Mutating a nanobody against ribosomal protein S9

The target is 30S ribosomal protein S9 from a Micrarchaeota archaeon: MAKKPKVALARGKRKEAIARASVKSGKGRITINGRDWKVYFPDPHFQLYLQDILDIIGKKLNKVDITINVKGGGPVGQLQAVRTAIARGVVEYFGDESLEQQFDQYDKFVLTEDSRRVEPKKDRQKKARAKYQKSYR

The starting binder is a nanobody, numbered sequentially along its chain: EVQLVESGGGLVQPGGSLRLSCAASGYTGRFLVMGWYRQAPGKGREFVAAINLAGGTKYADSVKGRFTISRDNSKNTVYLQMNSLRAEDTAVYYCAASEPGSGEFAYWGQGTQVTVSS

A model of the two together, with the target as the first chain:
């Protein structure tokens, strides 16, 4: 059976921000809405926040091109959505369980939905919100 | 509850050095990005330097080659070594930190004054 060209598709979402990544064979280009990712996010803090997952991916980045379309939300939400979309897309593209584990060990939020957007769980203690209030302050 | 506490500010002559420290208390995890901003009288807050958990750094052009940021991940502490200080470096210096799952600095210190005066 002939193999089709490999493309991995992934989504990241934070509040209103939705990022969709397409990961395919390439030479290490990362573009967001048609622009280089460092042009799209010029803030040094944002670049450092995104660079950490790129460093975890390492040399495998040179084997792919990643195209991201992001819409909605503000700059912080878009940054988070793009970060998740890249990480999920690369894990899917390579099928790499070791890479998935490295992401989870580094930052448990990178591969998962932002917990602030999920409905509150009812089986926690009644005062669970008070215990977790530091996230929003 | 979570507090960032800066130390090491003071009065110094031009060409001198200071080392700022910022220690976190009340937080049991590790911050992904820690950094320093400064604000001079009558000006807006300005980025100085930042460092991520993996050791990657960024510096404002005005401080490159003179300032060095570092961190001790076991203590949630970030440092700023400031050499060759100039009058233009006079400002209140603020420590900032971002936690996992956040793309913004959620925590800020109260600031420490650095005064460079002849």
């Amino acid at each position: 059976m002939a193999k089709k060209p490999k493309v991995a598709l992934a989504r990241g979402k934070r509040k209103e921000a939705i990022a969709r990544a397409s990961v395919k064979s390439g030479k290490g280009r990362i573009t967001i809405n048609g622009r280089d990712w460092k042009v799209y996010f010029p803030d040094p803090h944002f670049q450092l926040y995104l660079q950490d997952i790129l460093d975890i991916i390492g040399k495998k980045l040179n084997k792919v091109d990643i195209t991201i379309n992001v819409k909605g939300g503000g700059p912080v939400g878009q940054l988070q959505a793009v970060r998740t979309a890249i990480a999920r897309g690369v894990v899917e593209y390579f099928g790499d369980e070791s890479l998935e584990q490295q992401f989870d060990q580094y930052d448990k939020f990178v591969l998962t939905e932002d917990s602030r957007r999920v409905e509150p769980k009812k089986d926690r203690q009644k005062k669970a919100r008070a215990k977790y209030q530091k996230s929003y302050r | 509850e979570v507090q960032l506490v800066e130390s090491g500010g003071g009065l110094v002559q031009p060409g001198g050095s200071l080392r700022l420290s910022c220690a976190a208390s009340g937080y049991t995890g590790r911050f992904l990005v820690m950094g320093w901003y400064r604000q001079a009288p009558g000006k807006g807050r300005e980025f100085v330097a930042a460092i991520n958990l993996a050791g990657g750094t960024k510096y404002a052009d005005s401080v490159k080659g003179r300032f060095t940021i570092s961190r001790d991940n076991s203590k949630n502490t970030v440092y700023l070594q400031m050499n060759s200080l100039r009058a233009e470096d006079t400002a209140v210096y603020y420590c900032a930190a971002s936690e996992p799952g956040s793309g913004e600095f959620a925590y800020w210190g109260q600031g420490t004054q650095v005064t460079v005066s002849s």

All structures and binding effects described here are computed predictions, and none comes from a measurement.

Is L32Y+T57L tolerated in the starting binder without loss of affinity? Prediction: no, much affinity is lost. Originally, L32 in CDR1 packs against the target's Y49, Y106 and D107, while T57 in CDR2 only grazes the target's L48. The variant has no reliable modelled pose. Tyrosine may be too bulky for the space leucine fills, but either mutation could be responsible. The starting binder remains the current lead.

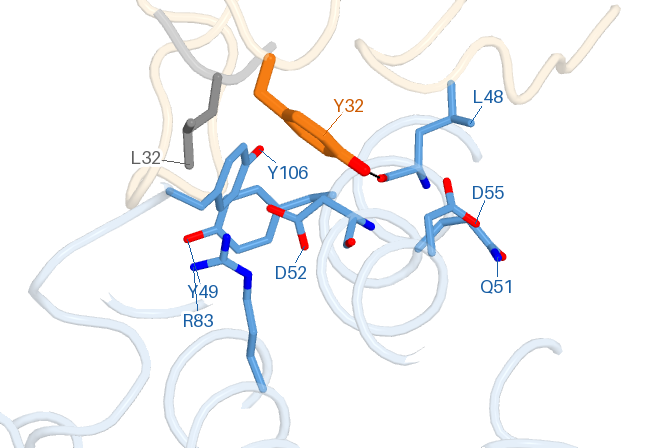
L32Y near target residues including Y49, D52 and Y106, with the old side chain in gray, the new one in orange and the target's residues in blue. Here and below, any dashes link polar atoms that lie close in one sampled model; the text goes by what most predictions agree on, which may be fewer bonds.

Does A106D compromise recognition of the target? Prediction: yes, severely. The binder's A106, in CDR3, has no steady contact with the target, yet aspartate here leaves no trustworthy pose. The contacts do not explain this, though a new charge might disturb the loop's shape. The mutation is dropped.

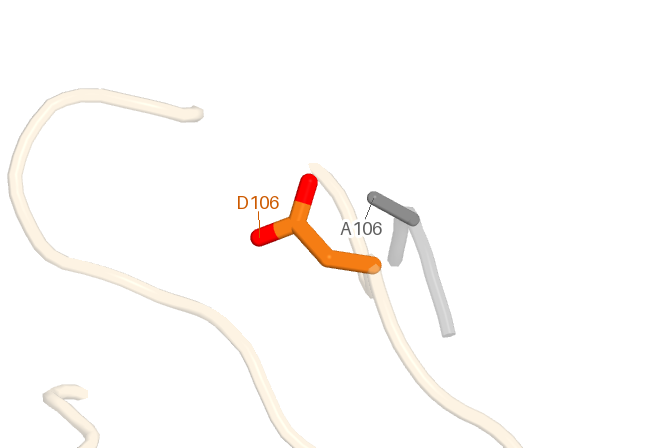
A106D, with no target residue close enough to be drawn.

Is there any binding penalty from L53M+G103F? Prediction: yes, a clear penalty. In the current lead, L53 in CDR2 packs against the target's Y106, and G103 in CDR3 lightly brushes the target's H45, F46, Y49, V76, L79 and Q80. The variant cannot be placed with confidence. A phenyl ring could crowd a spot so close to the target, although the methionine may also contribute. Neither is kept.

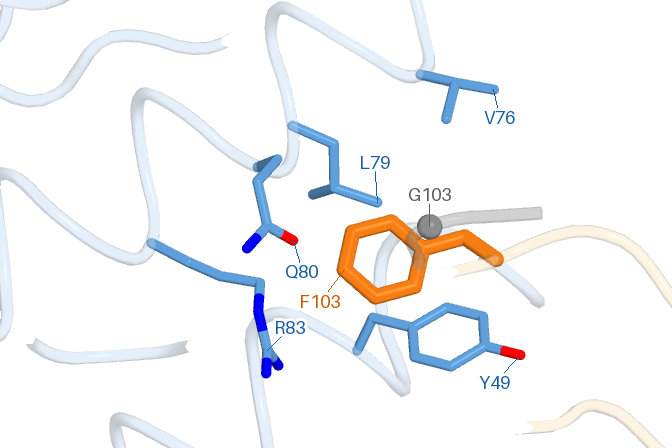
G103F beside the target's Y49, V76, L79, Q80 and R83.

Does G56F make the current lead a weaker binder? Prediction: yes, far weaker. G56 in CDR2 makes only glancing contact with the target's L48, and with phenylalanine no dependable pose emerges. The loop, as it sits in this design, may lack room for a ring or need glycine's flexibility. The current lead stands.

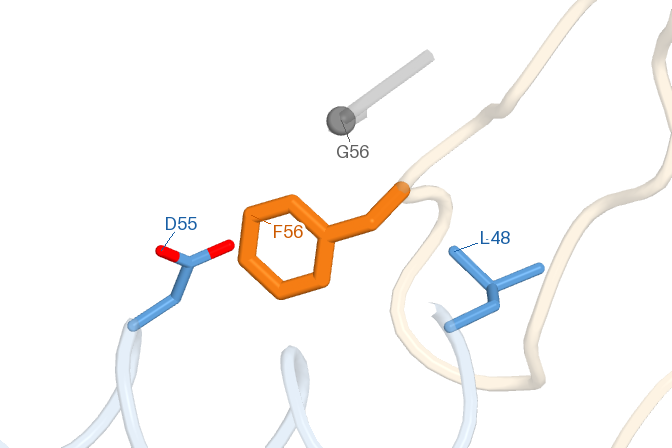
G56F near the target's L48 and D55.

In which direction, if any, does L32S+F105M move binding? Prediction: neither, as binding stays about the same. The pose shifts, and the binder's S32 keeps leucine's contact with the target's Y49 but not those with Y106 and D107. In CDR3, M105 rests on the target's H45 as phenylalanine did. The lost contacts may matter little, or the other changes may offset them. The variant is not adopted.

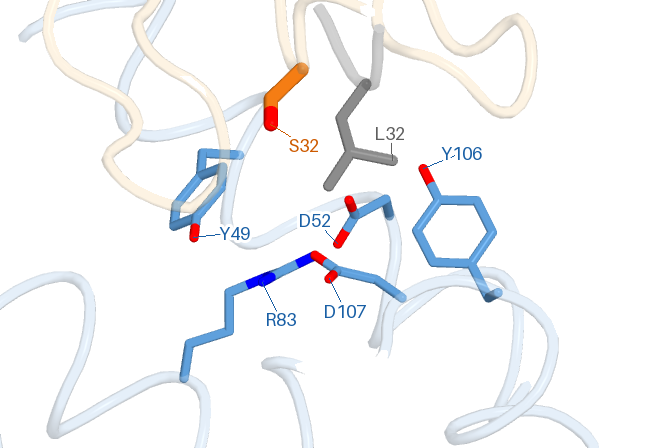
L32S with the target's Y49, D52, R83, Y106 and D107.

Can the binder take L53D+G101K without losing affinity? Prediction: no, affinity falls. Before the change, L53 packs on the target's Y106, and the backbone of G101 in CDR3 hydrogen-bonds to the target's Q80. Afterward the pose is uncertain. Aspartate is a poor substitute for a hydrophobic contact, and lysine may hinder the backbone's close approach, but their effects cannot be separated. Both are discarded.

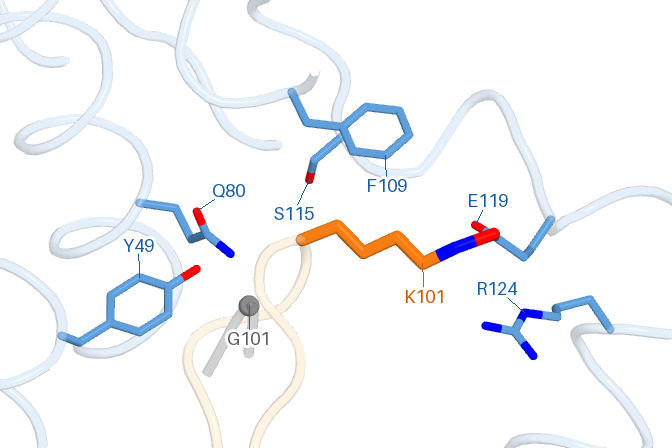
G101K with target residues including Y49, Q80 and F109.

Does L53I impair recognition of the target? Prediction: yes, greatly. Leucine's packing against the target's Y106 gives way to a complex with no convincing pose. Isoleucine is similarly hydrophobic and the same size, but branches closer to the backbone. This suggests that leucine's particular shape matters, which also fits the variants containing methionine and aspartate here. L53 stays.

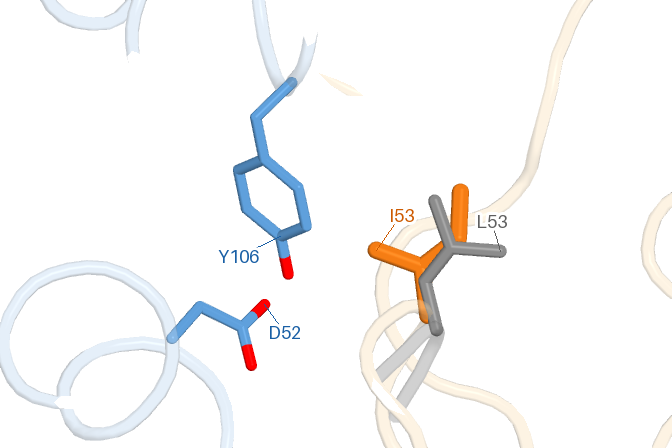
L53I beside the target's D52 and Y106.

Does F105Y carry a binding penalty? Prediction: none, and no real bonus either. Tyrosine preserves the packing on the target's H45 and adds a hydrogen bond to it. An extra hydrogen bond can be worth little when both partners must give up water to form it. The current lead is unchanged.

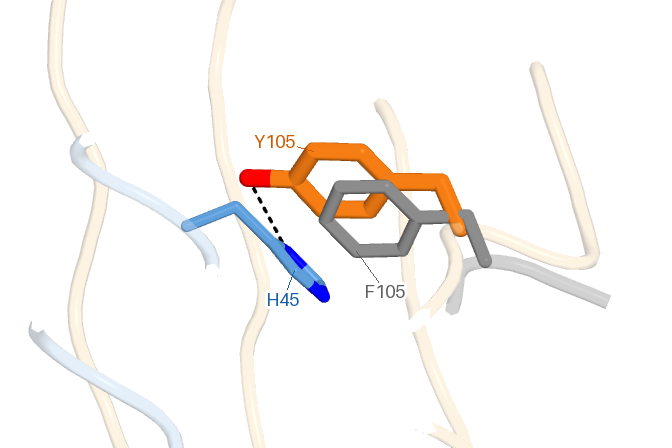
F105Y against the target's H45.

Does N52H+G56F weaken binding? Prediction: yes, by a wide margin. The binder's N52, in CDR2, packs on the target's L48 and hydrogen-bonds to its backbone, with G56 just touching the same residue. The variant yields no credible pose. Since G56F alone has a similar predicted cost, we learn only that histidine does not rescue it. The pair is set aside.

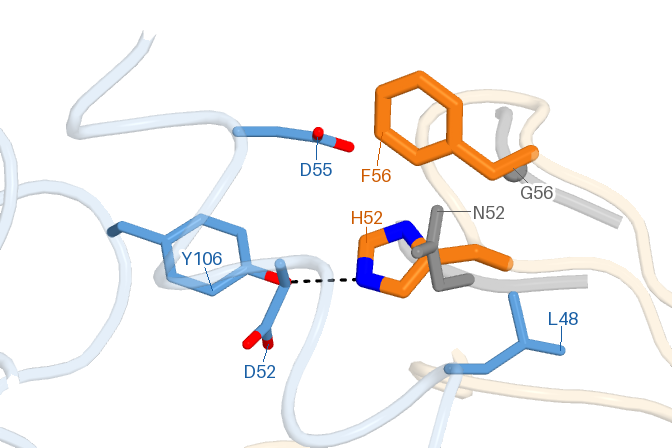
N52H+G56F near the target's L48, D52, D55 and Y106.

Which way, if at all, does N52S shift binding? Prediction: upward, with a large improvement. Serine still packs on the target's L48, but trades the hydrogen bond to that backbone for one to the target's D52. The backbones of the binder's L53 and A54 now hydrogen-bond to that aspartate too, and A54 packs against it. The smaller side chain probably lets CDR2 settle around the carboxylate, an excellent acceptor for hydroxyl and backbone NH groups. This variant becomes the current lead.

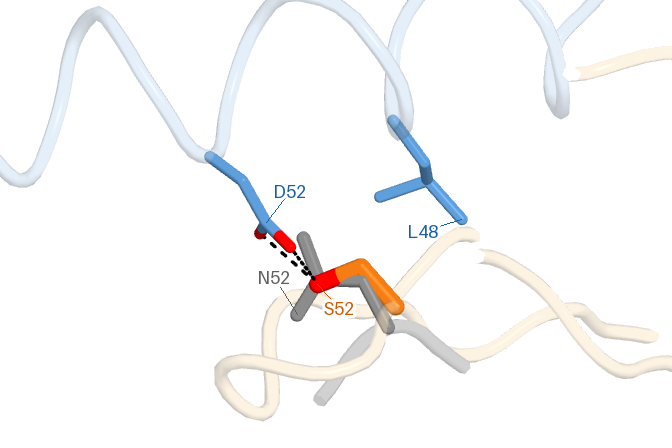
N52S with the target's L48 and D52.

Does the current lead tolerate G56F+F105W without loss of affinity? Prediction: yes, and affinity even improves. Where glycine only grazed the target's L48, F56 packs against the target's Q51 and D55. W105 takes over the packing on H45, while the binder's A54 stops packing on the target's D52. G56F was strongly disfavored alongside asparagine or histidine at binder position 52, so serine may position the loop to accommodate the ring. The tryptophan's share is not isolated, however. Both mutations join S52 in the current lead.

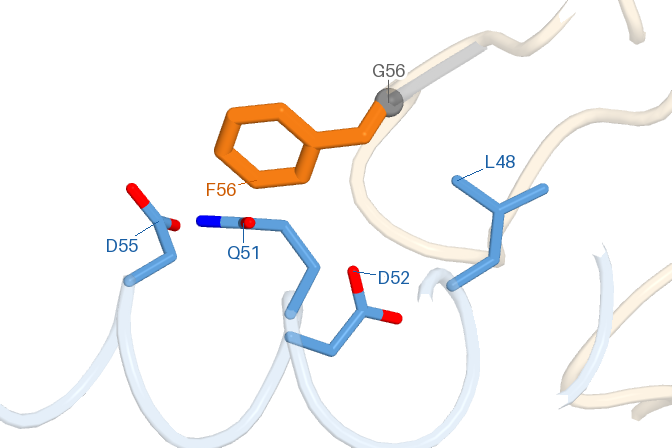
G56F with the target's L48, Q51, D52 and D55, with the old binder laid onto the new pose.

Does A54R+E99R compromise recognition? Prediction: no, recognition improves. In CDR2, R54 retains alanine's backbone hydrogen bond to the target's D52, packs on the target's D52, I56 and Y106, and forms a salt bridge with D55. Its long, positively charged side chain suits this mixed acidic and hydrophobic patch. Elsewhere, the binder's L32 gains packing on the target's D107, and the G101 backbone gains a hydrogen bond to the target's R83. Position 99 in CDR3 has no steady target contact before or after. R54 is therefore the more visible explanation, though an indirect effect of R99 is possible. Both are carried into the current lead.

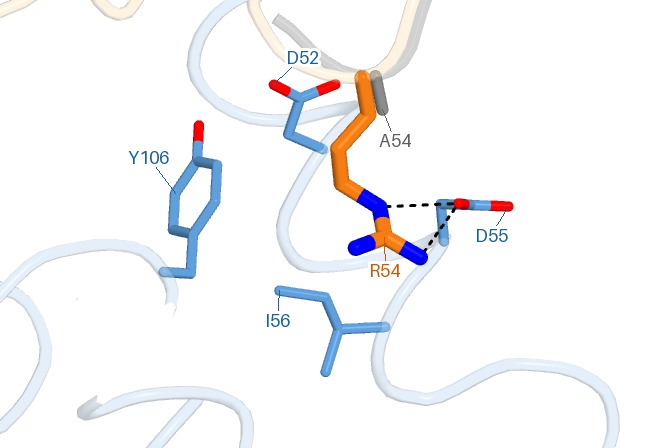
A54R among the target's D52, D55, I56 and Y106.

Is there a binding penalty for V33S+G103K? Prediction: yes, a heavy one. V33 in CDR1 packs on the target's H45, L48 and Y49, whereas serine reaches only H45, with packing and a hydrogen bond. K103 presses on the target's H45, F46, Y49 and L79, which glycine merely brushed. Meanwhile the binder's L32 loses its packing on Y49, and G101 loses its backbone hydrogen bonds to the target's Y49 and R83. The new contacts seem to come at the expense of better ones, and neither mutation is retained.

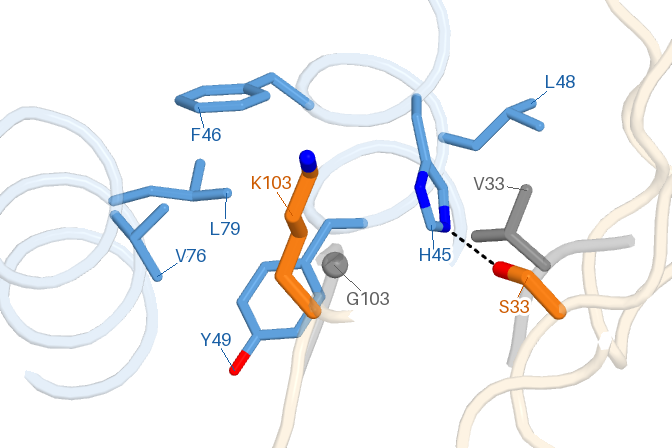
V33S+G103K with the target's H45, F46, L48, Y49, V76 and L79.

Does G103D make this a weaker binder? Prediction: yes, weaker. The pose shifts, and the aspartate sits away from glycine's neighbors, only skimming the target's V76 and Q80. The binder's K58 gains packing on the target's Q47, but V33 loses its packing on H45, and G101 loses its backbone hydrogen bonds to Q80 and R83. Together with the phenylalanine and lysine variants, this suggests that a side chain here disturbs the seating of CDR3. Glycine is kept.

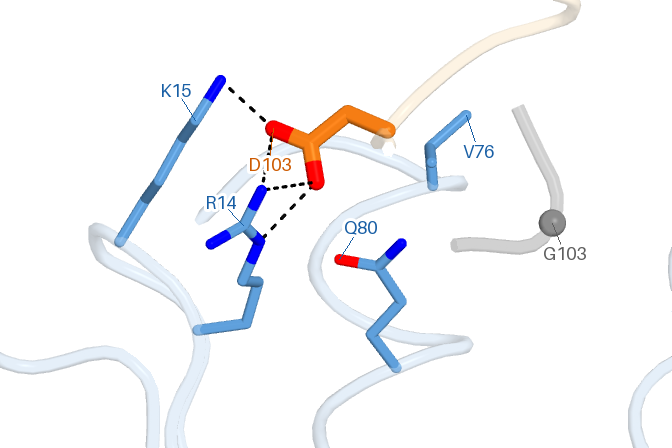
G103D near the target's R14, K15, V76 and Q80, with the old binder laid onto the new pose.

In which direction, if any, does S52R+F56L take binding? Prediction: sharply downward. In the current lead, S52 packs on the target's L48 and hydrogen-bonds to the target's D52, while F56 lies against Q51 and D55. The variant's pose cannot be determined reliably. Arginine might seem a natural partner for aspartate, but probably does not fit where serine does. Losing the ring at binder position 56 may also hurt. The current lead holds.

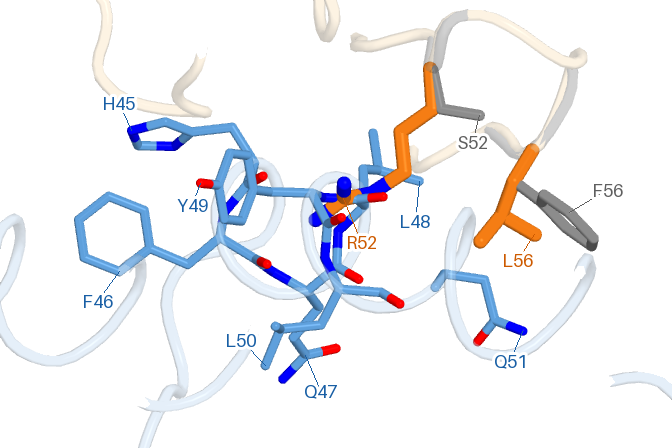
S52R+F56L near target residues including H45, L48, Y49 and Q51, with the variant laid onto the earlier design's pose.

Is V33F+G103T tolerated without loss of affinity? Prediction: no, the loss is large. F33 packs on the target's H45, L48 and Y49, just as valine does. In place of glycine's light touch, T103 packs on the target's F46, Y49 and L79 and makes a backbone hydrogen bond to H45. Yet the binder's L32 loses its packing on Y49, E104 loses its packing on V76, and G101 no longer bonds to R83. Added bulk at either position may push neighbors out of place, so the pair is left behind.

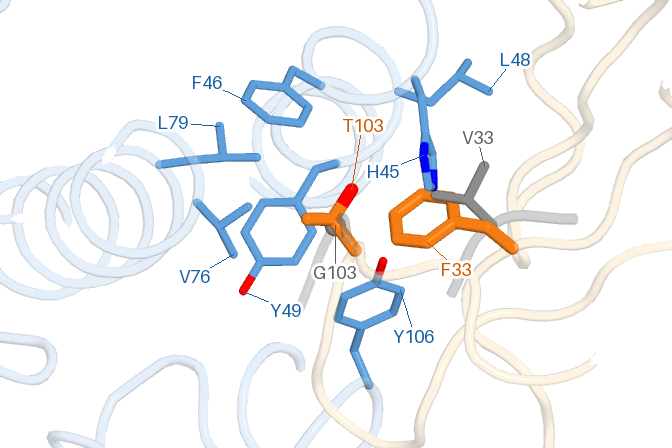
V33F+G103T with target residues including H45, F46, L48, Y49 and L79.

The best design overall carries N52S+A54R+G56F+E99R+F105W. It has a confidently modelled interface and is predicted to bind far better than the starting binder: EVQLVESGGGLVQPGGSLRLSCAASGYTGRFLVMGWYRQAPGKGREFVAAISLRGFTKYADSVKGRFTISRDNSKNTVYLQMNSLRAEDTAVYYCAASRPGSGEWAYWGQGTQVTVSS

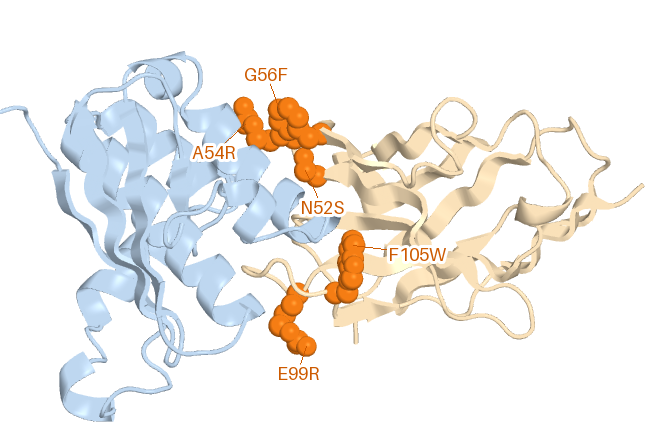
The whole final complex, with the target in pale blue, the binder in pale orange and the side chains that differ from the start as orange spheres.

What does this target want from a binder? The predictions favor a CDR2 fitted to the target helix that carries L48, Q51, D52 and D55. The clearest gain comes from a small hydrogen-bond donor, serine, at binder position 52, which joins the backbones of residues 53 and 54 in engaging the target's D52. They also favor leucine at 53 against the target's Y106. With the serine in place, a long cation at 54 and an aromatic ring at 56 suit the surface around D55, though each improves the prediction only as part of a pair.

Around this core, the modelled interface uses moderately sized hydrophobic residues, L32 and V33, on the target's Y49, and a large side chain at 105 on H45, where several kinds appear acceptable. Glycines at 101 and 103 seem to let the CDR3 backbone reach the target's Y49, Q80 and R83. The binder's F47 and K58 pack on the target's P44, and K58 also hydrogen-bonds to Q47 despite lying near the like-charged K38.

The predictions argue against bulk at binder position 52, replacing L53, adding a side chain at 103, or placing aspartate at 106. They favor new contacts that leave the existing ones intact, and they suggest that a mutation disfavored in one design can deserve another look once a neighbor has changed.